# Nanobody variants against a bacterial ubiquinol-cytochrome c chaperone domain-containing protein

Target, a ubiquinol-cytochrome c chaperone domain-containing protein (possibly one domain of it): MSFFARLFGTQSDPREQWRPLWHAIVEQAREPDWYRMCGVADTVEGRFDMITLVLSLVMLRMEEDEALAPHTALVTELFVEDMEGQLREAGIGDPTVGKRIGKLMSSMGGRLGSYRAALADEDRAALAEALKRNVTMAQEDEAHALAERMIRFHRRLERTDADALRRGEIAA

Starting nanobody, numbered sequentially along the chain: EVQLVESGGGVVQPGGSLRLSCVASRITYGLHVIAWYRQTPGNQRDWLATIFLTRLTFYADSVKGRFTVSRDNAKNTVYLQMNSLRPEDTALYYCRDMLRNYWGQGTLVTVSS

The two are predicted to dock like this:
């Protein structure tokens, strides 16, 4: 950061370069096929679980690139910022927001671990079991369909270069 | 592998202050999302505060206004400044990397008259 950049342009929020990616994650999680064809419940809980699923896959992709891996925390903070706002709009007071955000981060860590392990070998049965634990399903016997679509999206992310990812180019 | 090491615990009078440190023993990726917890004998670990890379922070009600979490990214260190300490703050204090689920060994804080 040069002196002139601080004087005239002000220091930019480092999260802003990742906001296009965050918006793309939210839009991908809204794709109807997750709900209509893969059995995710079309409820507040199911839609939240899809946001965390898509975010998890993007973070796993970022972990594979040493230029991206240090920035996963910035995408996580955009998620937290959005969730904090939604909790406050729902009338949840300051005393409990921090505790809920802490639980959210712990849950994200667990999901990342489970999905990473199952996706390493594209183990569809293990992935389906992880999805039943982590995603609110309207039809649990469709977890294999969800796992198949998740694997296809994972493969697409592997083909997406770092600049395209930063621009939010993650849609099929 | 990142290992977290807490330090700065000790014995202090009620109303006193301590500053705890949480340092990663390896500097591969640095500290990302770090939380502080404390534990008394026979109880679960209680969440106290969380700090993010950009210094966004959250606090439990029990410590809000008395404890401040901060970070020095150049030193790969997160701090917990504890002021107006009470006997009820006596506990083993831990830091945790929330996304990687690593815990430190803990540092003991004793507040006694």

All structures and binding outcomes described here were predicted by computation, and none came from an experiment.

## Trial 1: Phe58Val

Phe58Val, in the binder's CDR2, caused a steep fall in predicted affinity. Phenylalanine had packed against Val80, Glu84, Gly98 and Ile101 of the target, whereas the variant could not be placed with confidence. The short, branched valine probably could not span this largely nonpolar helical patch.

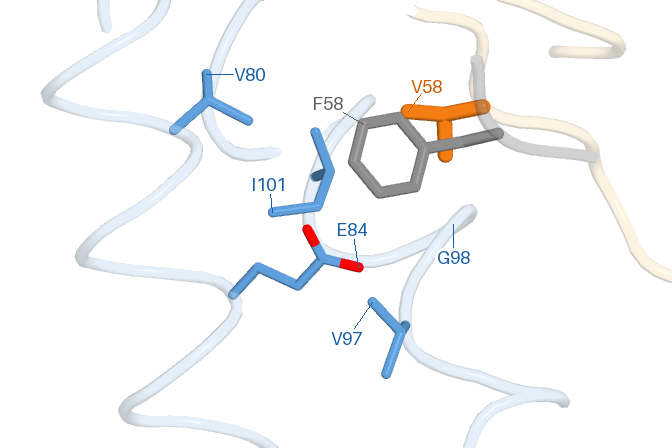
Phe58Val near target Val80, Glu84, Gly98 and Ile101, with the old side chain gray, the new one orange and target residues blue. Here and below, any dashes link polar atoms that lie close in one sampled model; some don't hold up in repeat predictions, and the text doesn't count them.

## Trial 2: Phe58Met

The Phe58Met variant was far inferior by the score and yielded no reliable binding arrangement. Methionine is long and hydrophobic but flexible, so the result suggested that the patch around target Val80 and Ile101 needed the flat, rigid face of a ring.

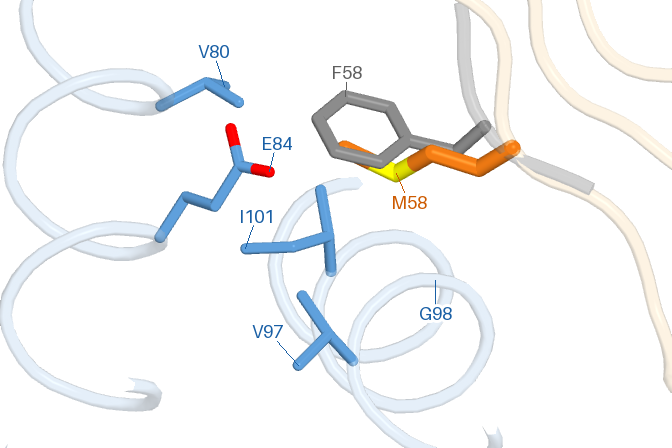
Phe58Met beside target Val80, Glu84, Gly98 and Ile101.

## Trial 3: Phe58Tyr

With Phe58Tyr, predicted affinity rose, and the variant became the parent sequence. Tyrosine preserved the ring's packing and added a hydrogen bond to target Glu84, a natural partner for its hydroxyl. Elsewhere, binder Tyr29 gained contact with target Ala69 and Pro70, and binder Val33 with target Met105. The new bond may have helped seat the whole nanobody.

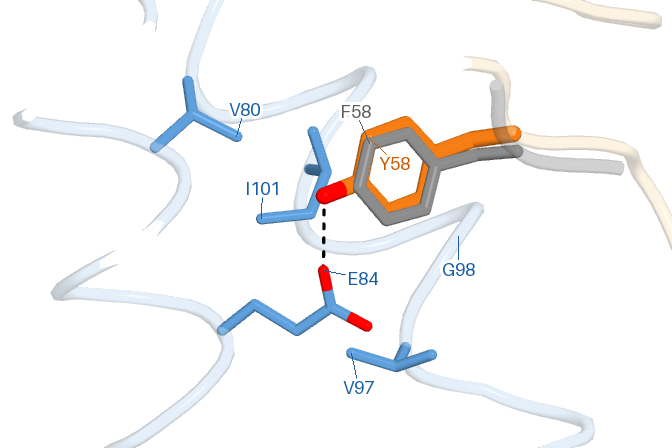
Phe58Tyr beside target Val80, Glu84, Gly98 and Ile101.

## Trial 4: His32Val

His32Val, in CDR1, lowered predicted affinity. Valine still lay against target Ala73 but could not reproduce histidine's hydrogen bond to target Thr72. Contacts from binder Val33 to target Met105 and from binder Met98 to target Ser106 also disappeared, hinting that the branched side chain disturbed the surrounding fit.

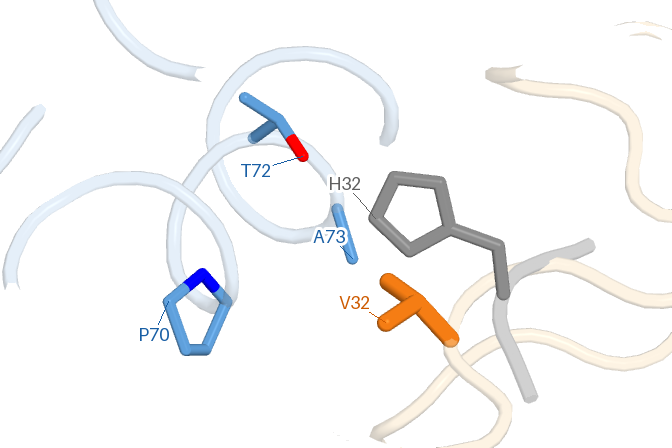
His32Val with target Pro70, Thr72 and Ala73.

## Trial 5: Phe52Trp

Predicted affinity dropped sharply on introducing Phe52Trp into CDR2. Phenylalanine had rested on target Glu77, Val80 and Met105, and no dependable model of the complex was obtained with tryptophan. The larger double ring may not have fitted among these helical residues.

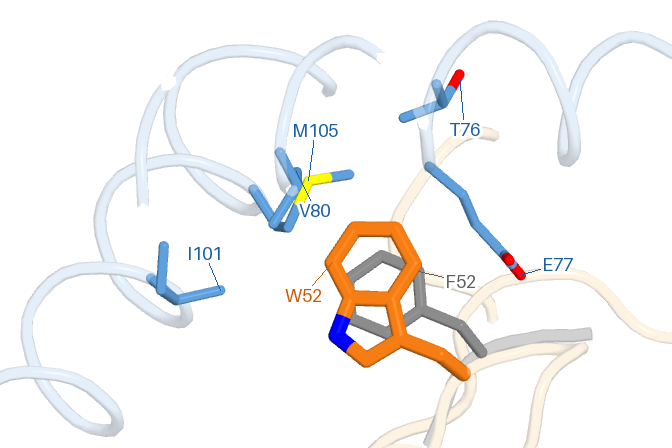
Phe52Trp among target Glu77, Val80, Ile101 and Met105.

## Trial 6: His32Thr and Phe52Asn

Together, His32Thr and Phe52Asn gave a variant much inferior by the score, with an uncertain position on the target. The pair removed both the histidine that bonded to target Thr72 and the ring that covered target Val80 and Met105. Small, polar asparagine seemed a poor match for those nonpolar partners, but the two effects could not be separated.

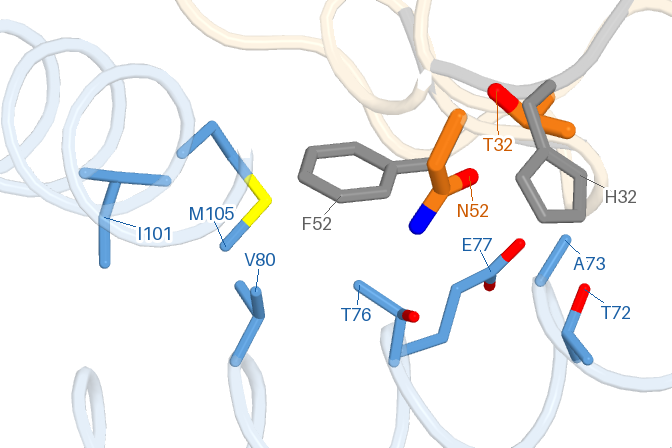
His32Thr and Phe52Asn, laid onto the parent's pose, near target Thr72, Ala73, Val80 and Met105.

## Trial 7: Leu99Trp

The CDR3 mutation Leu99Trp brought a fall in predicted affinity. Leucine had contacted target Met59, Thr76 and Met108. Tryptophan kept only Met59 of these, while reaching target Leu112 and hydrogen-bonding to target Glu63. Binder His32 picked up target Thr76, and binder Val33 lost target Met105. The new contacts apparently did not make up for leucine's compact fit.

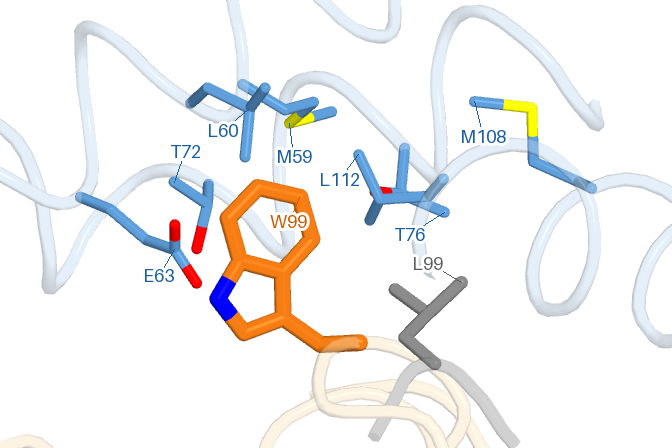
Leu99Trp among target Met59, Glu63, Thr76, Met108 and Leu112.

## Trial 8: His32Gly and Arg55Gly

Combining His32Gly with the CDR2 mutation Arg55Gly raised predicted affinity, and both were carried forward in the parent sequence. Gly32 lacked the bond to target Thr72 and only grazed target Ala73, while position 55 had no persistent target contact before or after. The contacts therefore did not explain the gain. Glycine may have eased the conformation of either loop, but neither mutation was tested alone.

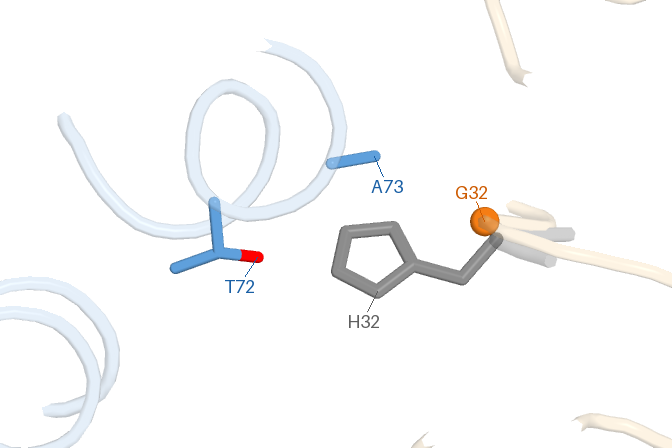
His32Gly next to target Thr72 and Ala73.

## Trial 9: Tyr29Asn and Leu56Val

Tyr29Asn in CDR1, paired with Leu56Val in CDR2, left predicted affinity essentially unchanged, and the parent sequence was retained. Asparagine lay against target Ala69 and Pro70, as tyrosine had. Leucine had only brushed target Glu77, and valine brushed both Glu77 and target Arg15. Both positions appeared to accept smaller side chains, although opposing effects could have cancelled.

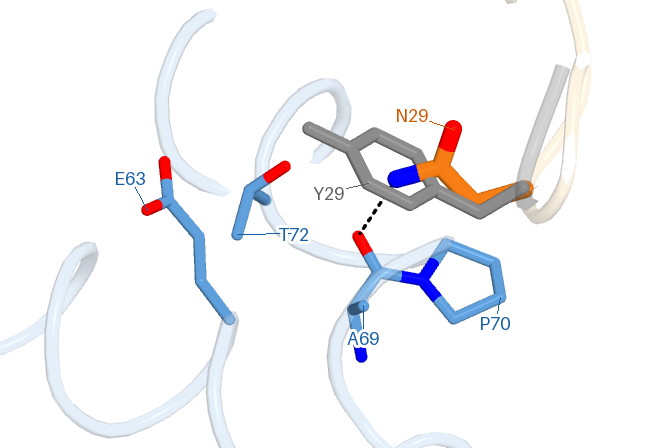
Tyr29Asn near target Ala69, Pro70 and Thr72.

## Trial 10: Phe52Ile

A large fall in predicted affinity followed Phe52Ile. The parent's ring had packed against target Glu77, Val80, Ile101 and Met105, but the variant's placement was unreliable. Since isoleucine and tryptophan are both hydrophobic and both fared badly, this site seemed to select for phenylalanine's particular size and shape.

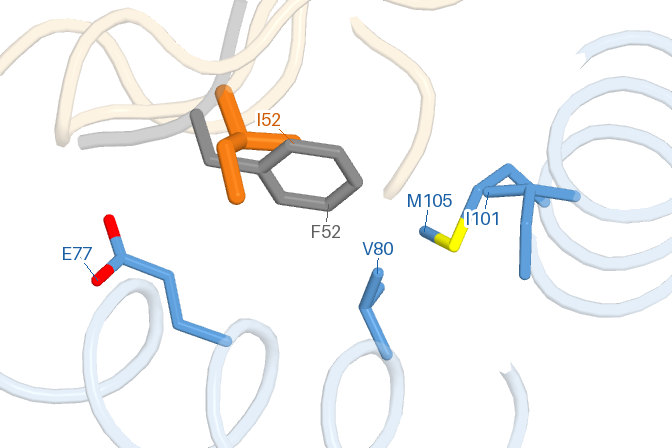
Phe52Ile among target Glu77, Val80, Ile101 and Met105.

## Trial 11: Thr54Asn

Thr54Asn, in CDR2, was greatly inferior by the score. Threonine had packed against target Arg15 and Glu77, hydrogen-bonding to Glu77 through both side chain and backbone. Asparagine can also donate hydrogen bonds, yet no convincing complex emerged. The paired bonds probably depended on the exact position of threonine's hydroxyl.

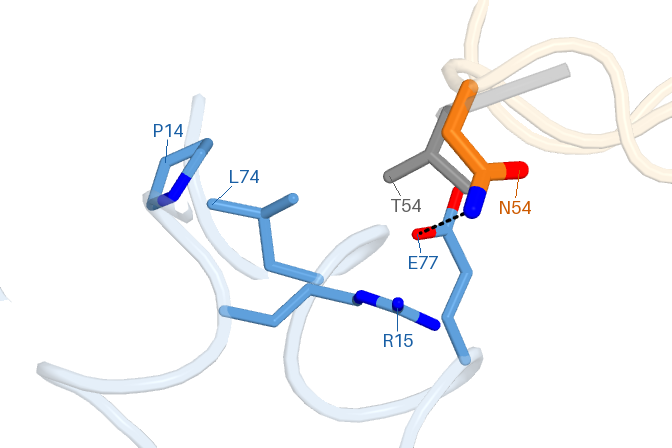
Thr54Asn with target Pro14, Arg15, Leu74 and Glu77.

## Trial 12: Leu56Tyr

Predicted affinity held about level with Leu56Tyr, which was not adopted. Where leucine had made only glancing contact with target Glu77, tyrosine packed against and hydrogen-bonded to Arg15, in a target loop. A bond at this probably exposed site may have offered little advantage over bonding to water.

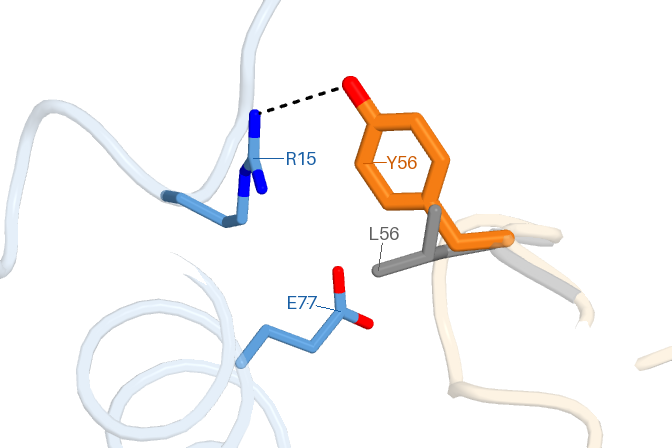
Leu56Tyr beside target Arg15 and Glu77.

## Trial 13: Tyr29Phe

The Tyr29Phe variant was comparable to the parent sequence by the score and did not replace it. Without the hydroxyl, the ring kept target Ala69 but lost target Pro70, while binder Arg100 formed a salt bridge with target Glu63. As in trial 9, tyrosine appeared dispensable here.

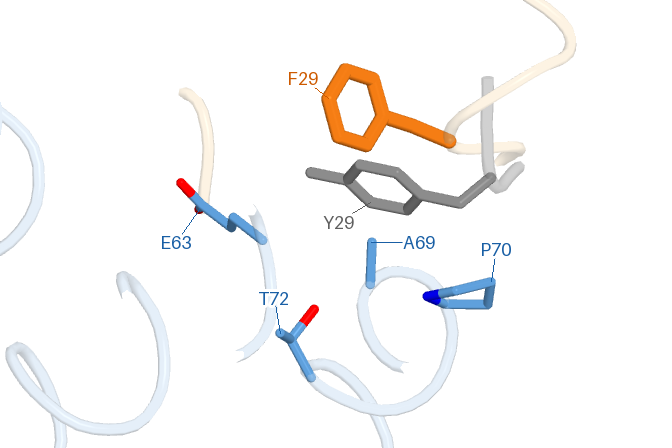
Tyr29Phe near target Glu63, Ala69 and Pro70.

## Trial 14: Leu99Tyr

Leu99Tyr sent predicted affinity down steeply. Leucine had packed against target Met59 and Thr76, and tyrosine kept Met59 but exchanged Thr76 for target Thr72. Like tryptophan, this rigid aromatic side chain seemed unable to settle where leucine had sat.

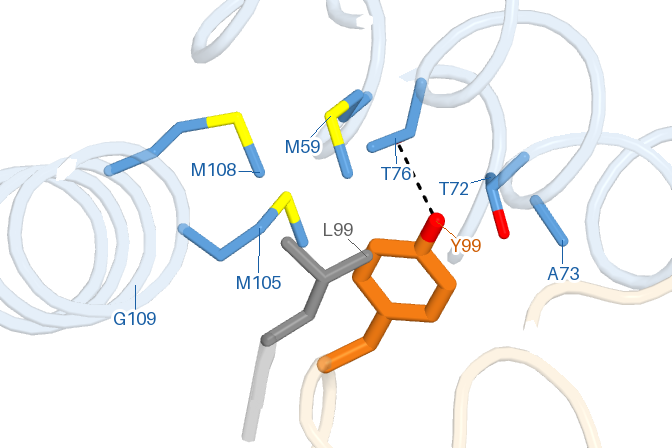
Leu99Tyr among target Met59, Thr72, Thr76 and Met108.

## Trial 15: Met98Glu

Met98Glu, in CDR3, was superior by the score and entered the parent sequence. Methionine had packed against target Met105 and Ser106. Glutamate kept Met105, and its backbone hydrogen-bonded to that of target Gly109. Binder Arg96 gained a bond to the backbone of target Ser106, and binder Asn101 came to rest on target Gly109, although framework Trp47 lost target Lys99.

With no salt bridge from the new charge to the target, the benefit may have come from CDR3 settling closer to the helix, where glycine left the backbone accessible.

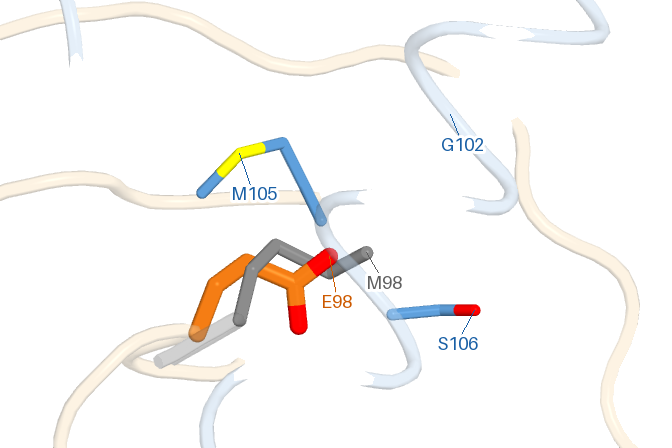
Met98Glu beside target Gly102, Met105 and Ser106.

## Trial 16: Leu56His

Leu56His made no appreciable difference to predicted affinity, so the parent sequence stood. Leucine by now packed against target Glu77 and Glu81, whereas histidine only skimmed target Arg15 and Glu77. That this packing could be given up suggested again that position 56 contributed little.

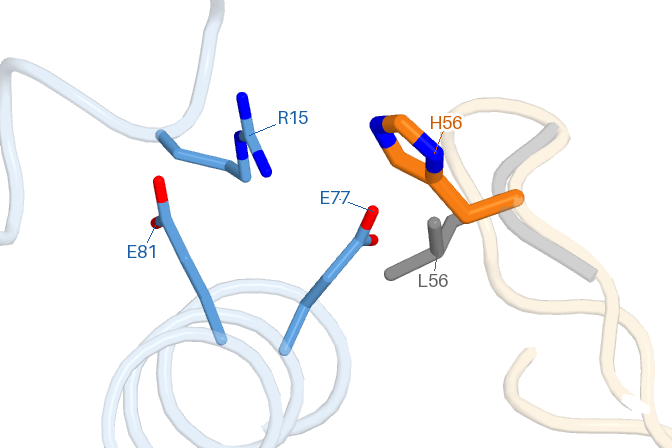
Leu56His near target Arg15, Glu77 and Glu81.

## Trial 17: Leu99Arg

Predicted affinity fell far below that of the parent sequence with Leu99Arg. Arginine kept target Met59, reached Leu112 and Thr72, hydrogen-bonded to Thr72 and formed a salt bridge with target Glu63. However, it lost target Thr76, and binder Val33 lost target Met105. Every replacement for Leu99 had given up its Thr76 contact, suggesting that close nonpolar fit mattered more here than added polar bonds.

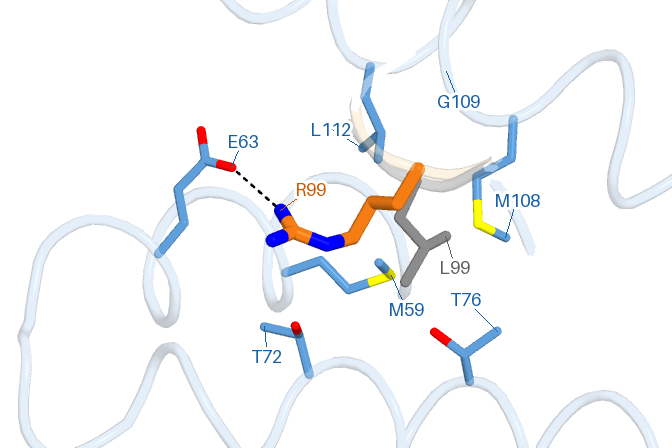
Leu99Arg among target Met59, Glu63, Thr72, Thr76 and Leu112.

## Final design and the target's preferences

The best design carried His32Gly, Arg55Gly, Phe58Tyr and Met98Glu. It was far superior to the starting nanobody by the score, and its interface was predicted with confidence.

Final sequence: EVQLVESGGGVVQPGGSLRLSCVASRITYGLGVIAWYRQTPGNQRDWLATIFLTGLTYYADSVKGRFTVSRDNAKNTVYLQMNSLRPEDTALYYCRDELRNYWGQGTLVTVSS

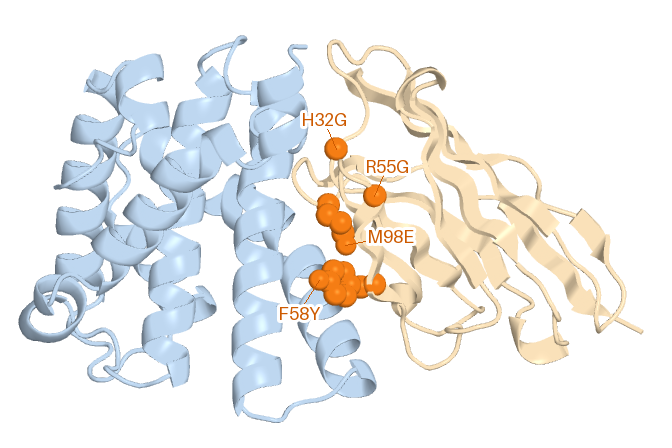
The final complex, with the target pale blue, the binder pale orange and the side chains that differ from the start as orange spheres.

The predictions favored a binder fitted closely to a mostly helical surface through CDR2 and CDR3. Binder position 52 needed phenylalanine against target Val80 and Met105, and position 58 an aromatic ring against target Val80 and Ile101, preferably tyrosine for its bond to Glu84. Threonine was preferred at 54 for bonding to target Glu77, and leucine at 99 for packing against target Met59 and Thr76.

Glutamate at 98 was favored, accompanied by bonds from CDR3 to the target backbone at Ser106 and Gly109. Glycines at 32 and 55 were supported only as a pair, and positions 29 and 56 tolerated every replacement tried.

The predictions argued against nonaromatic residues at 58, larger or smaller ones at 52, asparagine at 54, valine at 32, and aromatic or long, charged side chains at 99, even when these made new polar contacts.